# Changing a minibinder against a DUF1643 protein

The target is a DUF1643 domain-containing protein from the Terrabacteria group.

Target sequence: MKSSAEIDETGKYRYSLIREWRTRQYLTLLQLPDIMDRACFIMLNPSTADARQDDPTIRRCISLAKAWGCGGIEVVNLFAYRATDPRELLRAADPVGPENDKHIVRAAMGCQWVVAAWGTRGAFKGRDKQVIQLIQEIRKPLYCVGLTKDGHPRHPLYARRVPEPILFCQEVSCSYGNAT

Starting binder sequence: MLSKKEIRKLTNIIYYLLDRVLRSKSREEKKYLLDQIDKIVKKIRKSSTNNIEFNAAEKFYKEVVADFLKQ

This is the structural model for those sequences.
């Protein structure tokens, strides 16, 4: 399994995390397929506690993406600030991170599925709506793995296994935040 | 005739190439990449599909072309 992460120079922000389990045989057949085989999960924020151990959330994302026939995942976050306790986001001067929007857009354009999975707390500072707008500007459909009772996209640990991601938002059918 | 799976794979390639267009600083490279995308879009359109992901990719492609022509 290939593993990488984009962490800034200060160590405070993790902008992306990649896991790939499919062997790259495309150099012998085609040169394009290494770009199209991931599921992108947009979650709340990275944890500092997962640096050296299997993260239950990342293992769940991998399990979901494998069920969908993907060869990898890319994890990005509404807030790139690394914190195990979400209350730290309230105290951070810049919980989003200066490079985060760029990493979100790049991940969304490079993955087969873009999956919102940030839970109810994604509404903090209206960040969920800001990121939905970023994805809509590139016209990419946004999926989820289920909804909370209040209509927020469910965190992967609280999702049932589904054979494909569920359409959450696209340009003309997005009702997120409009019912209230 | 393209299958749903084939259309999905080609749509992912369109977005990959569009990302390269957006990141390129070369007008010549942008033109080359947009021409490659155009070939893919035309191939899919011959299949008369109403695919959500392709329709989205095509709409974004046309916007990127419009911006390119303004430069």
């Amino acid at each position: 399994m290939k593993s990488s992460a984009e962490i800034d120079e200060t160590g405070k922000y993790r902008y992306s995390l990649i896991r790939e389990w499919r062997t790259r045989q495309y150099l012998t057949l085609l040169q394009l397929p290494d770009i199209m085989d991931r599921a992108c999960f947009i979650m709340l924020n990275p944890s500092t506690a997962d640096a050296r151990q299997d993260d239950p959330t990342i293992r769940r994302c991998i399990s979901l993406a494998k069920a969908w026939g993907c060869g990898g995942i890319e994890v990005v976050n509404l807030f790139a600030y690394r914190a195990t306790d979400p209350r730290e986001l309230l105290r951070a001067a810049d919980p989003v991170g200066p490079e985060n929007d760029k990493h979100i857009v790049r991940a969304a354009m490079g993955c087969q599925w873009v999956v919102a999975a940030w839970g109810t707390r994604g509404a903090f500072k209206g960040r969920d709506k800001q990121v939905i707008q970023l994805i809509q500007e590139i016209r990419k459909p946004l999926y989820c793995v289920g909804l909370t009772k209040d209509g927020h996209p469910r965190h992967p640990l609280y999702a049932r296994r589904v054979p494909e991601p569920i359409l959450f938002c696209q340009e003309v059918s997005c009702s997120y935040g409009n019912a209230t | 005739m393209l299958s749903k799976k084939e259309i999905r794979k080609l749509t992912n390639i369109i977005y990959y190439l569009l990302d390269r267009v957006l990141r390129s600083k070369s007008r010549e490279e942008k033109k080359y990449l947009l021409d490659q995308i155009d070939k893919i879009v035309k191939k899919i359109r011959k299949s008369s599909t109403n695919n959500i992901e392709f329709n989205a990719a095509e709409k974004f492609y046309k916007e990127v072309v419009a911006d390119f022509l303004k430069q």

Every structure and binding outcome here is a prediction, not a measurement.

## Mutant 1

Does a binder carrying Ile13Val, Tyr16His, Asp19Lys and Phe60Asp lose affinity for the target?

Yes, predicted affinity falls sharply, so the starting design remains the incumbent. Its Ile13, Tyr16 and Asp19, on helix 1, meet target Leu32 (faintly), Ile35 and Met109 respectively. Phe60, on helix 3, rests against target Ile138 and Arg139. The mutant cannot be placed reliably. Trading that ring for a charge may be costly, but no single change can be blamed.

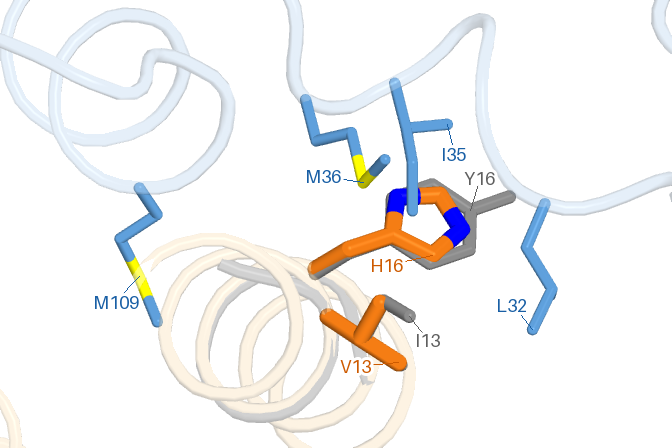
Ile13Val and Tyr16His, overlaid on the incumbent's pose near target Leu32, Ile35 and Met109, with old side chains gray, new ones orange and target residues blue. In every panel, a dashed line is a polar contact in that particular model; some don't hold up in repeat predictions, and the text doesn't count them.

## Mutant 2

Before Asn12Lys goes on the order sheet, does it hurt binding?

Yes, predicted binding suffers badly, and the change is dropped. On helix 1, Asn12 nestles against target Met36 and Gln112. Lysine instead touches target Ile35 and hydrogen-bonds to its backbone, while binder Lys59 stops leaning on target Glu171. A long, charged side chain probably fits the original spot poorly.

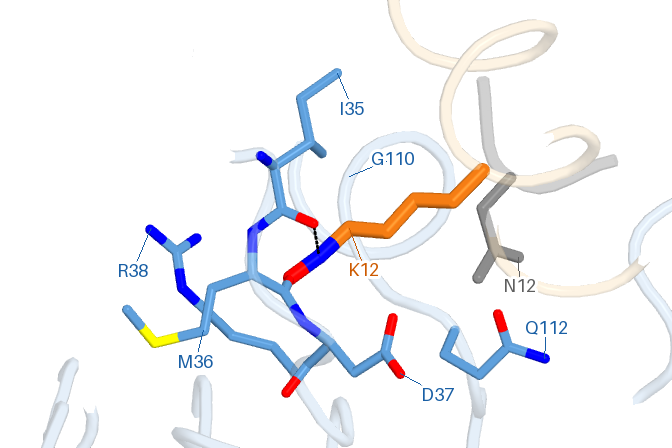
Asn12Lys beside target Ile35, Met36 and Gln112.

## Mutant 3

Could you say whether Ala56Leu is a favourable change?

No, it is predicted to be unfavourable, and the incumbent stays. Leucine touches target Arg139 and Pro141 from helix 3, just as alanine does, but nearby binder Lys59 no longer rests on target Glu171. The extra bulk finds no new partner and may crowd the helix.

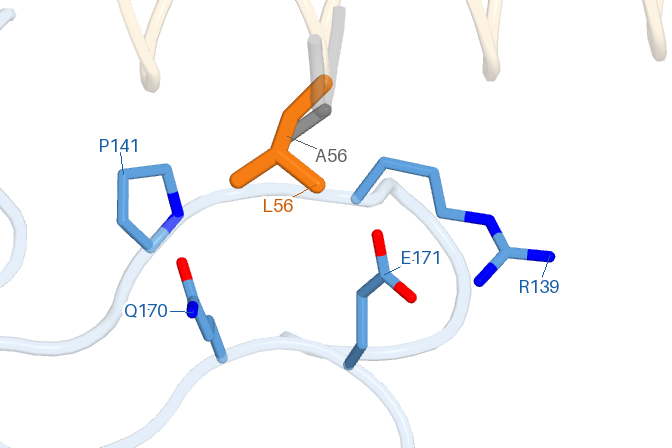
Ala56Leu near target Arg139, Pro141 and Glu171.

## Mutant 4

True or false: Tyr15Arg, Glu53Tyr, Lys59Pro and Phe60Leu together would boost affinity.

False; predicted affinity drops steeply, and the set is discarded. In the incumbent, Tyr15 on helix 1 hydrogen-bonds to the backbone of target Ile138. On helix 3, Glu53 hydrogen-bonds to target Tyr143, and Lys59 forms a salt bridge with target Glu171. These residues and the Phe60 ring all go at once, leaving no dependable binding arrangement. Proline may also distort helix 3.

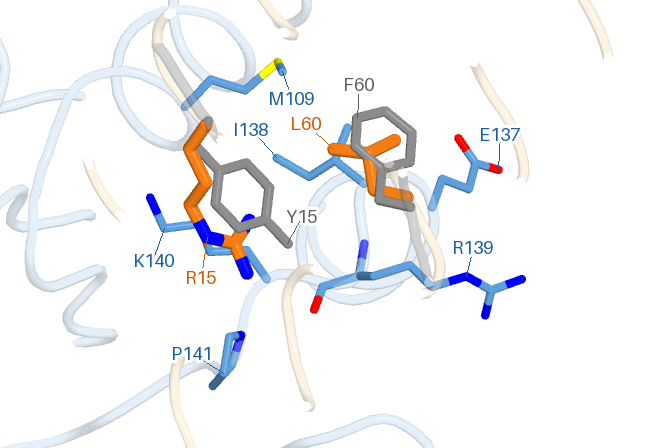
Tyr15Arg and Phe60Leu, overlaid on the incumbent's pose near target Met109, Ile138 and Arg139.

## Mutant 5

Would Arg8Phe, Ile13Thr, Tyr16Asn and Glu63Asp likely compromise the binder's hold?

Yes, the modelled hold is far weaker, so none is kept. In the incumbent, Arg8 on helix 1 lies against target Gln112 and Trp113 and pairs with target Glu164, while Glu63 on helix 3 pairs with target Arg139. The mutant's position is uncertain. Disrupted salt bridges could matter, as could the smaller, polar side chains facing target Leu32 and Ile35.

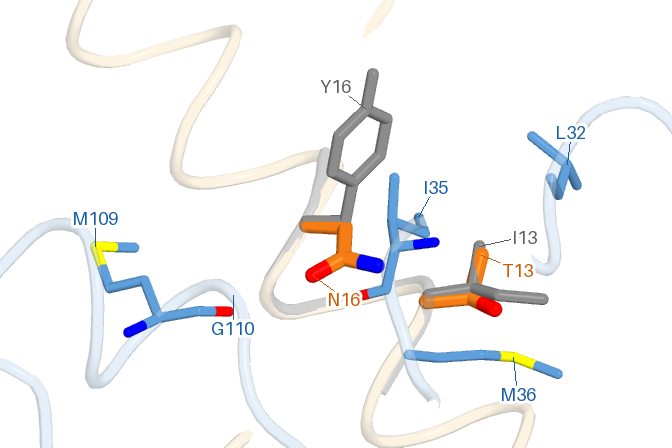
Tyr16Asn and Ile13Thr, overlaid on the incumbent's pose near target Leu32, Ile35 and Met36.

## Mutant 6

Does the Ile13Arg mutant lose affinity?

Yes, the predicted loss is large, and the incumbent stands. Ile13 only grazes target Leu32, yet with arginine the model finds no convincing complex. So light a contact hardly explains this; perhaps the hydrophobic surroundings cannot accommodate a long, charged side chain.

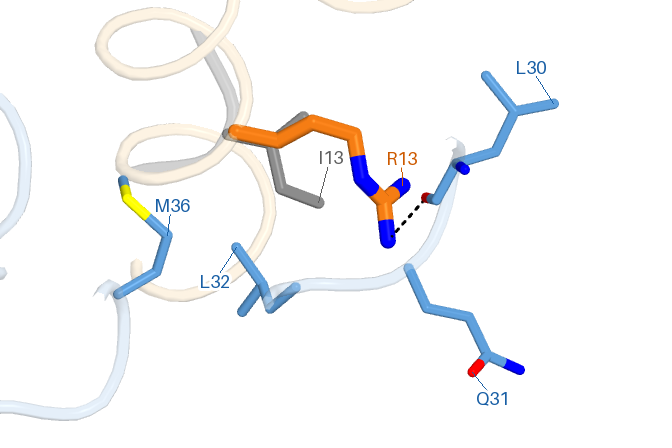
Ile13Arg near target Leu32 and Met36.

## Mutant 7

Before ordering Asn12Thr, should we expect it to hurt binding?

No, it is predicted to help, and this mutant becomes the incumbent. Threonine keeps asparagine's contact with target Met36 and gives up the one with target Gln112. Its methyl group may suit the methionine better. Given the lysine result, position 12 appears to prefer something compact and uncharged.

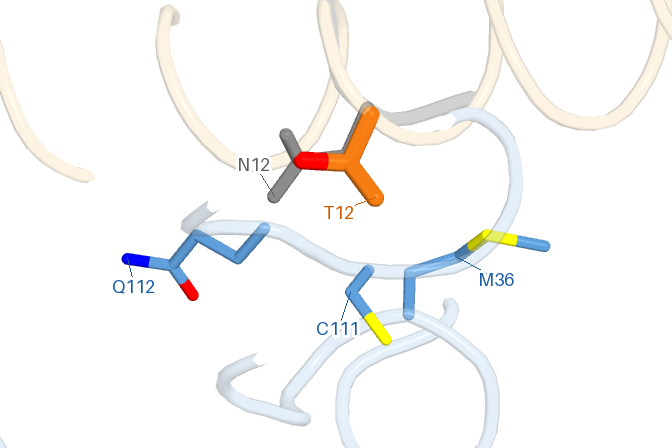
Asn12Thr among target Met36, Cys111 and Gln112.

## Mutant 8

Might Leu22Glu, Ile52Met, Glu53Met and Phe60Leu be a favourable combination?

No, it is strongly unfavourable in the prediction and is set aside. The incumbent's Leu22, on helix 1, touches target Met109, and its Ile52, on helix 3, touches target Pro141. The mutant has no trustworthy placement. Glutamate is a poor partner for methionine, and methionine at binder position 53 is unlikely to preserve the hydrogen bond to target Tyr143. Phe60 is again replaced, but never alone, so its share is unclear.

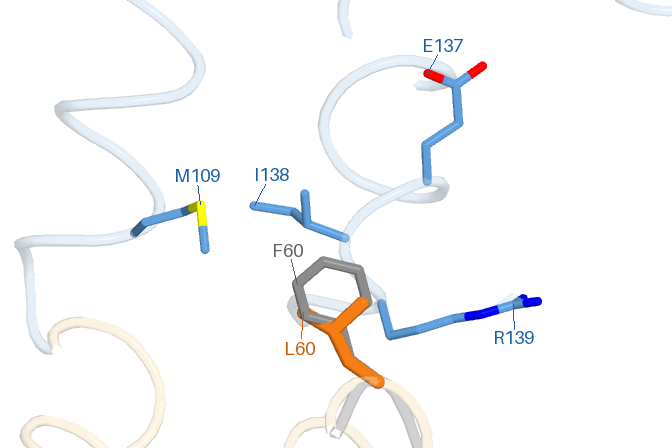
Phe60Leu, overlaid on the incumbent's pose near target Met109, Ile138 and Arg139.

## Mutant 9

True or false: Tyr15Phe would raise affinity.

False; computed affinity goes down a long way, and tyrosine stays. The ring still meets target Met109 and Lys140 and adds Arg139, but the hydrogen bond to the target's Ile138 backbone disappears. Binder Leu22 also leaves target Met109, and binder Lys59 leaves target Arg139. Gains elsewhere, including a salt bridge from binder Lys4 to target Glu164, do not compensate. The hydroxyl probably anchors helix 1.

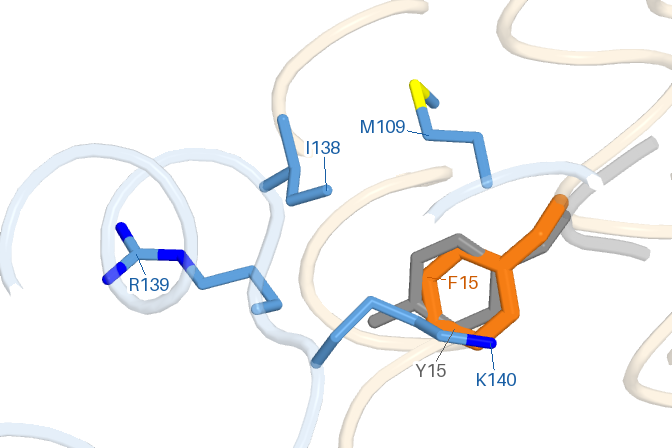
Tyr15Phe beside target Met109, Ile138, Arg139 and Lys140.

## Mutant 10

Is Ile52Pro likely to compromise the hold on the target?

Yes, severely, according to the model, so it is not carried forward. Ile52 rests on target Pro141, whereas proline merely brushes target Gln170, and binder Ala56 loses Pro141 too. Binder Tyr15 gains a hydrogen bond to the target's Arg139 backbone, but uncovering this hydrophobic spot apparently costs more.

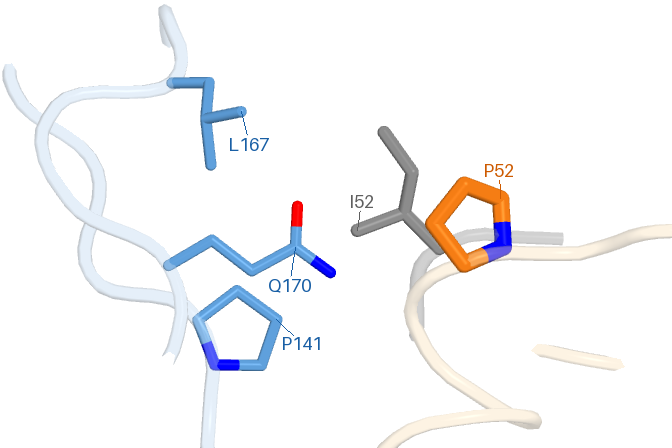
Ile52Pro near target Pro141, Leu167 and Gln170.

## Mutant 11

Does the Asp19Tyr mutant lose affinity?

No, it gains predicted affinity and takes over as the incumbent, with Thr12 retained. On helix 1, aspartate touches only target Met109; tyrosine also reaches target Arg106. An aromatic ring can lie against both methionine and arginine, which plausibly explains the gain. Binder Tyr15 adds hydrogen bonds to the backbone of target Arg139 and Lys140, and binder Tyr16 forms a main-chain hydrogen bond with target Met109.

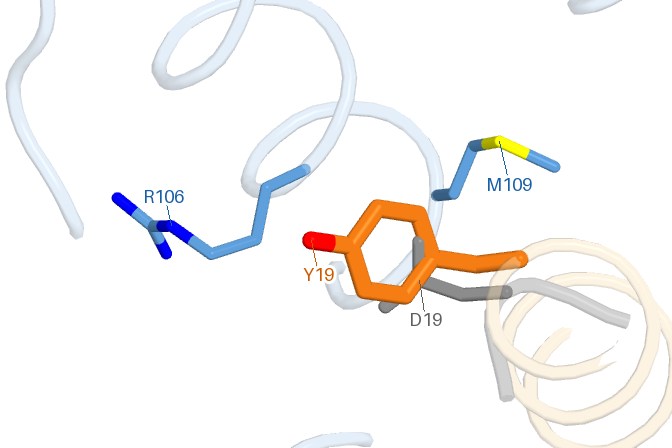
Asp19Tyr beside target Arg106 and Met109.

## Mutant 12

Before we order Ile52Pro on this incumbent, does it hurt binding?

Yes, modelled binding suffers, and isoleucine stays. Proline again just skims target Gln170, and binder positions 52 and 56 both lose target Pro141. Binder Glu63 settles closer against target Arg139, but that seems no substitute for the nonpolar contact.

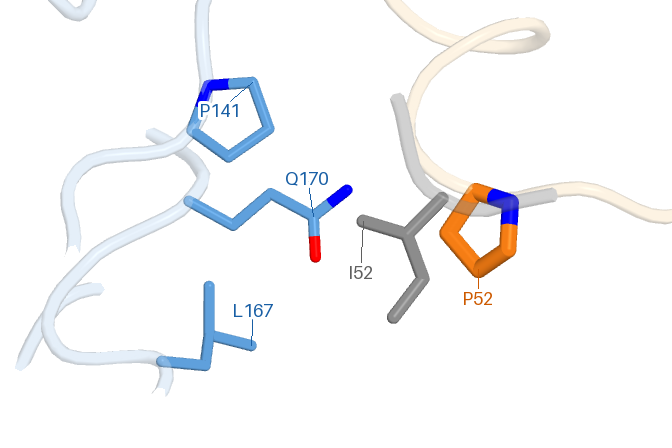
Ile52Pro with target Pro141, Leu167 and Gln170.

## Mutant 13

Could you say whether Tyr15Phe is favourable alongside Tyr19?

No, the prediction is unfavourable, leaving the incumbent in place. Tyr15 now hydrogen-bonds to the backbone of target Ile138, Arg139 and Lys140. Phenylalanine keeps the ring against target Met109 and Lys140 but makes none of those bonds, and binder Tyr16 slips off target Met36. The hydroxyl again looks important.

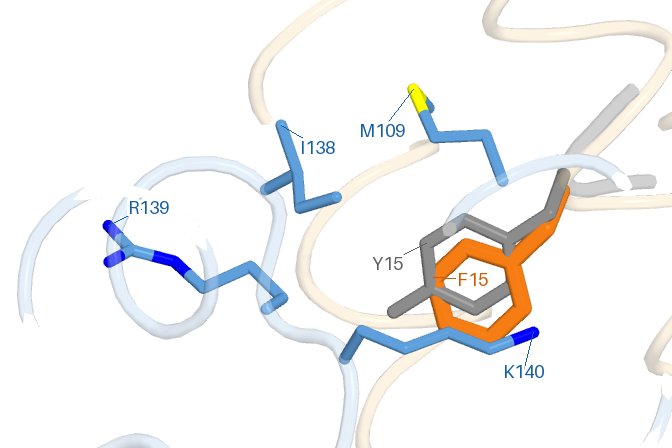
Tyr15Phe with target Met109, Ile138, Arg139 and Lys140.

## Mutant 14

True or false: Ala56Gly would boost affinity.

False; predicted affinity stays about level, so the incumbent remains. Alanine's contacts with target Arg139 and Pro141 give way to a faint touch on target Ile138 and Arg139. Binder Ile52 picks up target Leu167, while binder Tyr15 loses its bond to the target's Lys140 backbone. Position 56 seems to tolerate shrinking better than growing.

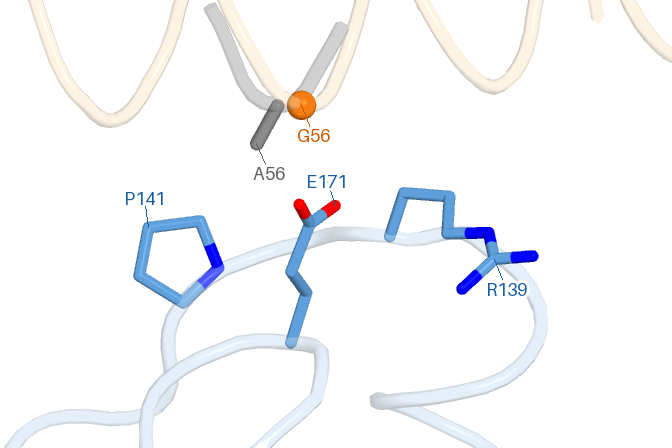
Ala56Gly near target Arg139, Pro141 and Glu171.

## Mutant 15

Would Lys43Ile, Glu53Asp, Ala56Gly and Lys59Leu likely compromise the hold?

Unlikely; the modelled hold tightens, and this mutant becomes the incumbent. Position 43, on helix 2, makes no lasting target contact with either side chain. Asp53 preserves the hydrogen bond to target Tyr143, and Gly56 touches the target only lightly. Leu59 stays against target Arg139 without lysine's positive charge, which may relieve repulsion. Binder Arg8 also gains a hydrogen bond to the target's Gln112 backbone. Ala56Gly alone is about neutral, and the other changes are not tested singly, so the credit belongs to the set.

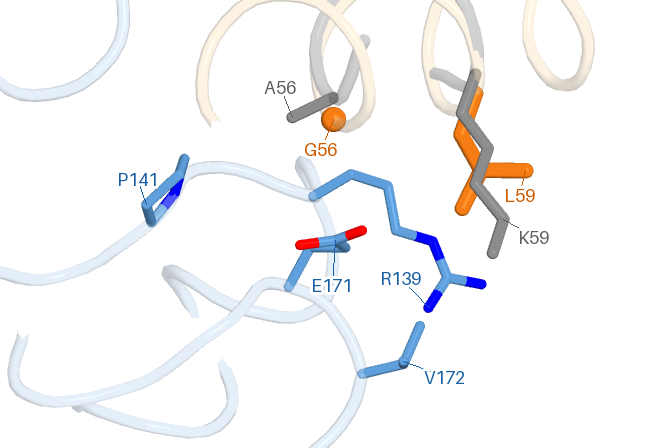
Lys59Leu and Ala56Gly near target Arg139, Pro141 and Glu171.

## What the target wants

The best design carries Asn12Thr, Asp19Tyr, Lys43Ile, Glu53Asp, Ala56Gly and Lys59Leu. It is predicted to bind far better than the start, with a confidently modelled interface.

Final binder sequence: MLSKKEIRKLTTIIYYLLYRVLRSKSREEKKYLLDQIDKIVKIIRKSSTNNIDFNGAELFYKEVVADFLKQ

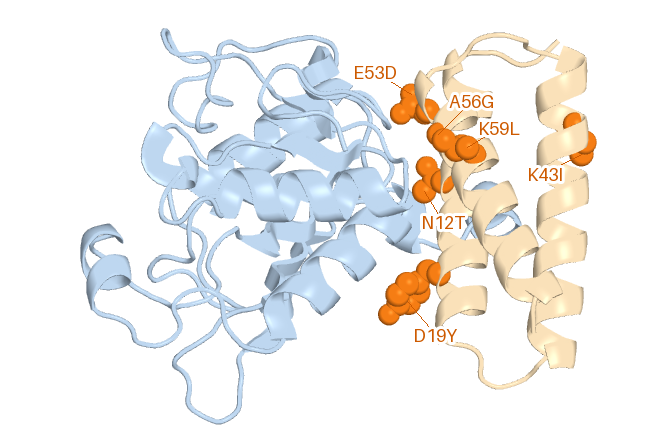
The final complex, with the target pale blue, the binder pale orange and changed side chains as orange spheres.

On binder helix 1, the predictions favour compact threonine at 12 against target Met36, isoleucine at 13 beside target Leu32, tyrosine at 15 for bonding to the target's Ile138–Lys140 backbone, and an aromatic ring at 19 across target Arg106 and Met109. Binder Arg8, Tyr16 and Leu22 extend this face, though none is tested alone.

On helix 3, they favour isoleucine at 52 against target Pro141 and a small residue at 56. With less direct evidence, they support an acid at 53 for target Tyr143, and Leu59, Phe60 and Glu63 around target Arg139.

The predictions argue against long, positive side chains at binder positions 12 and 13, removing the Tyr15 hydroxyl, proline at 52 and bulk at 56.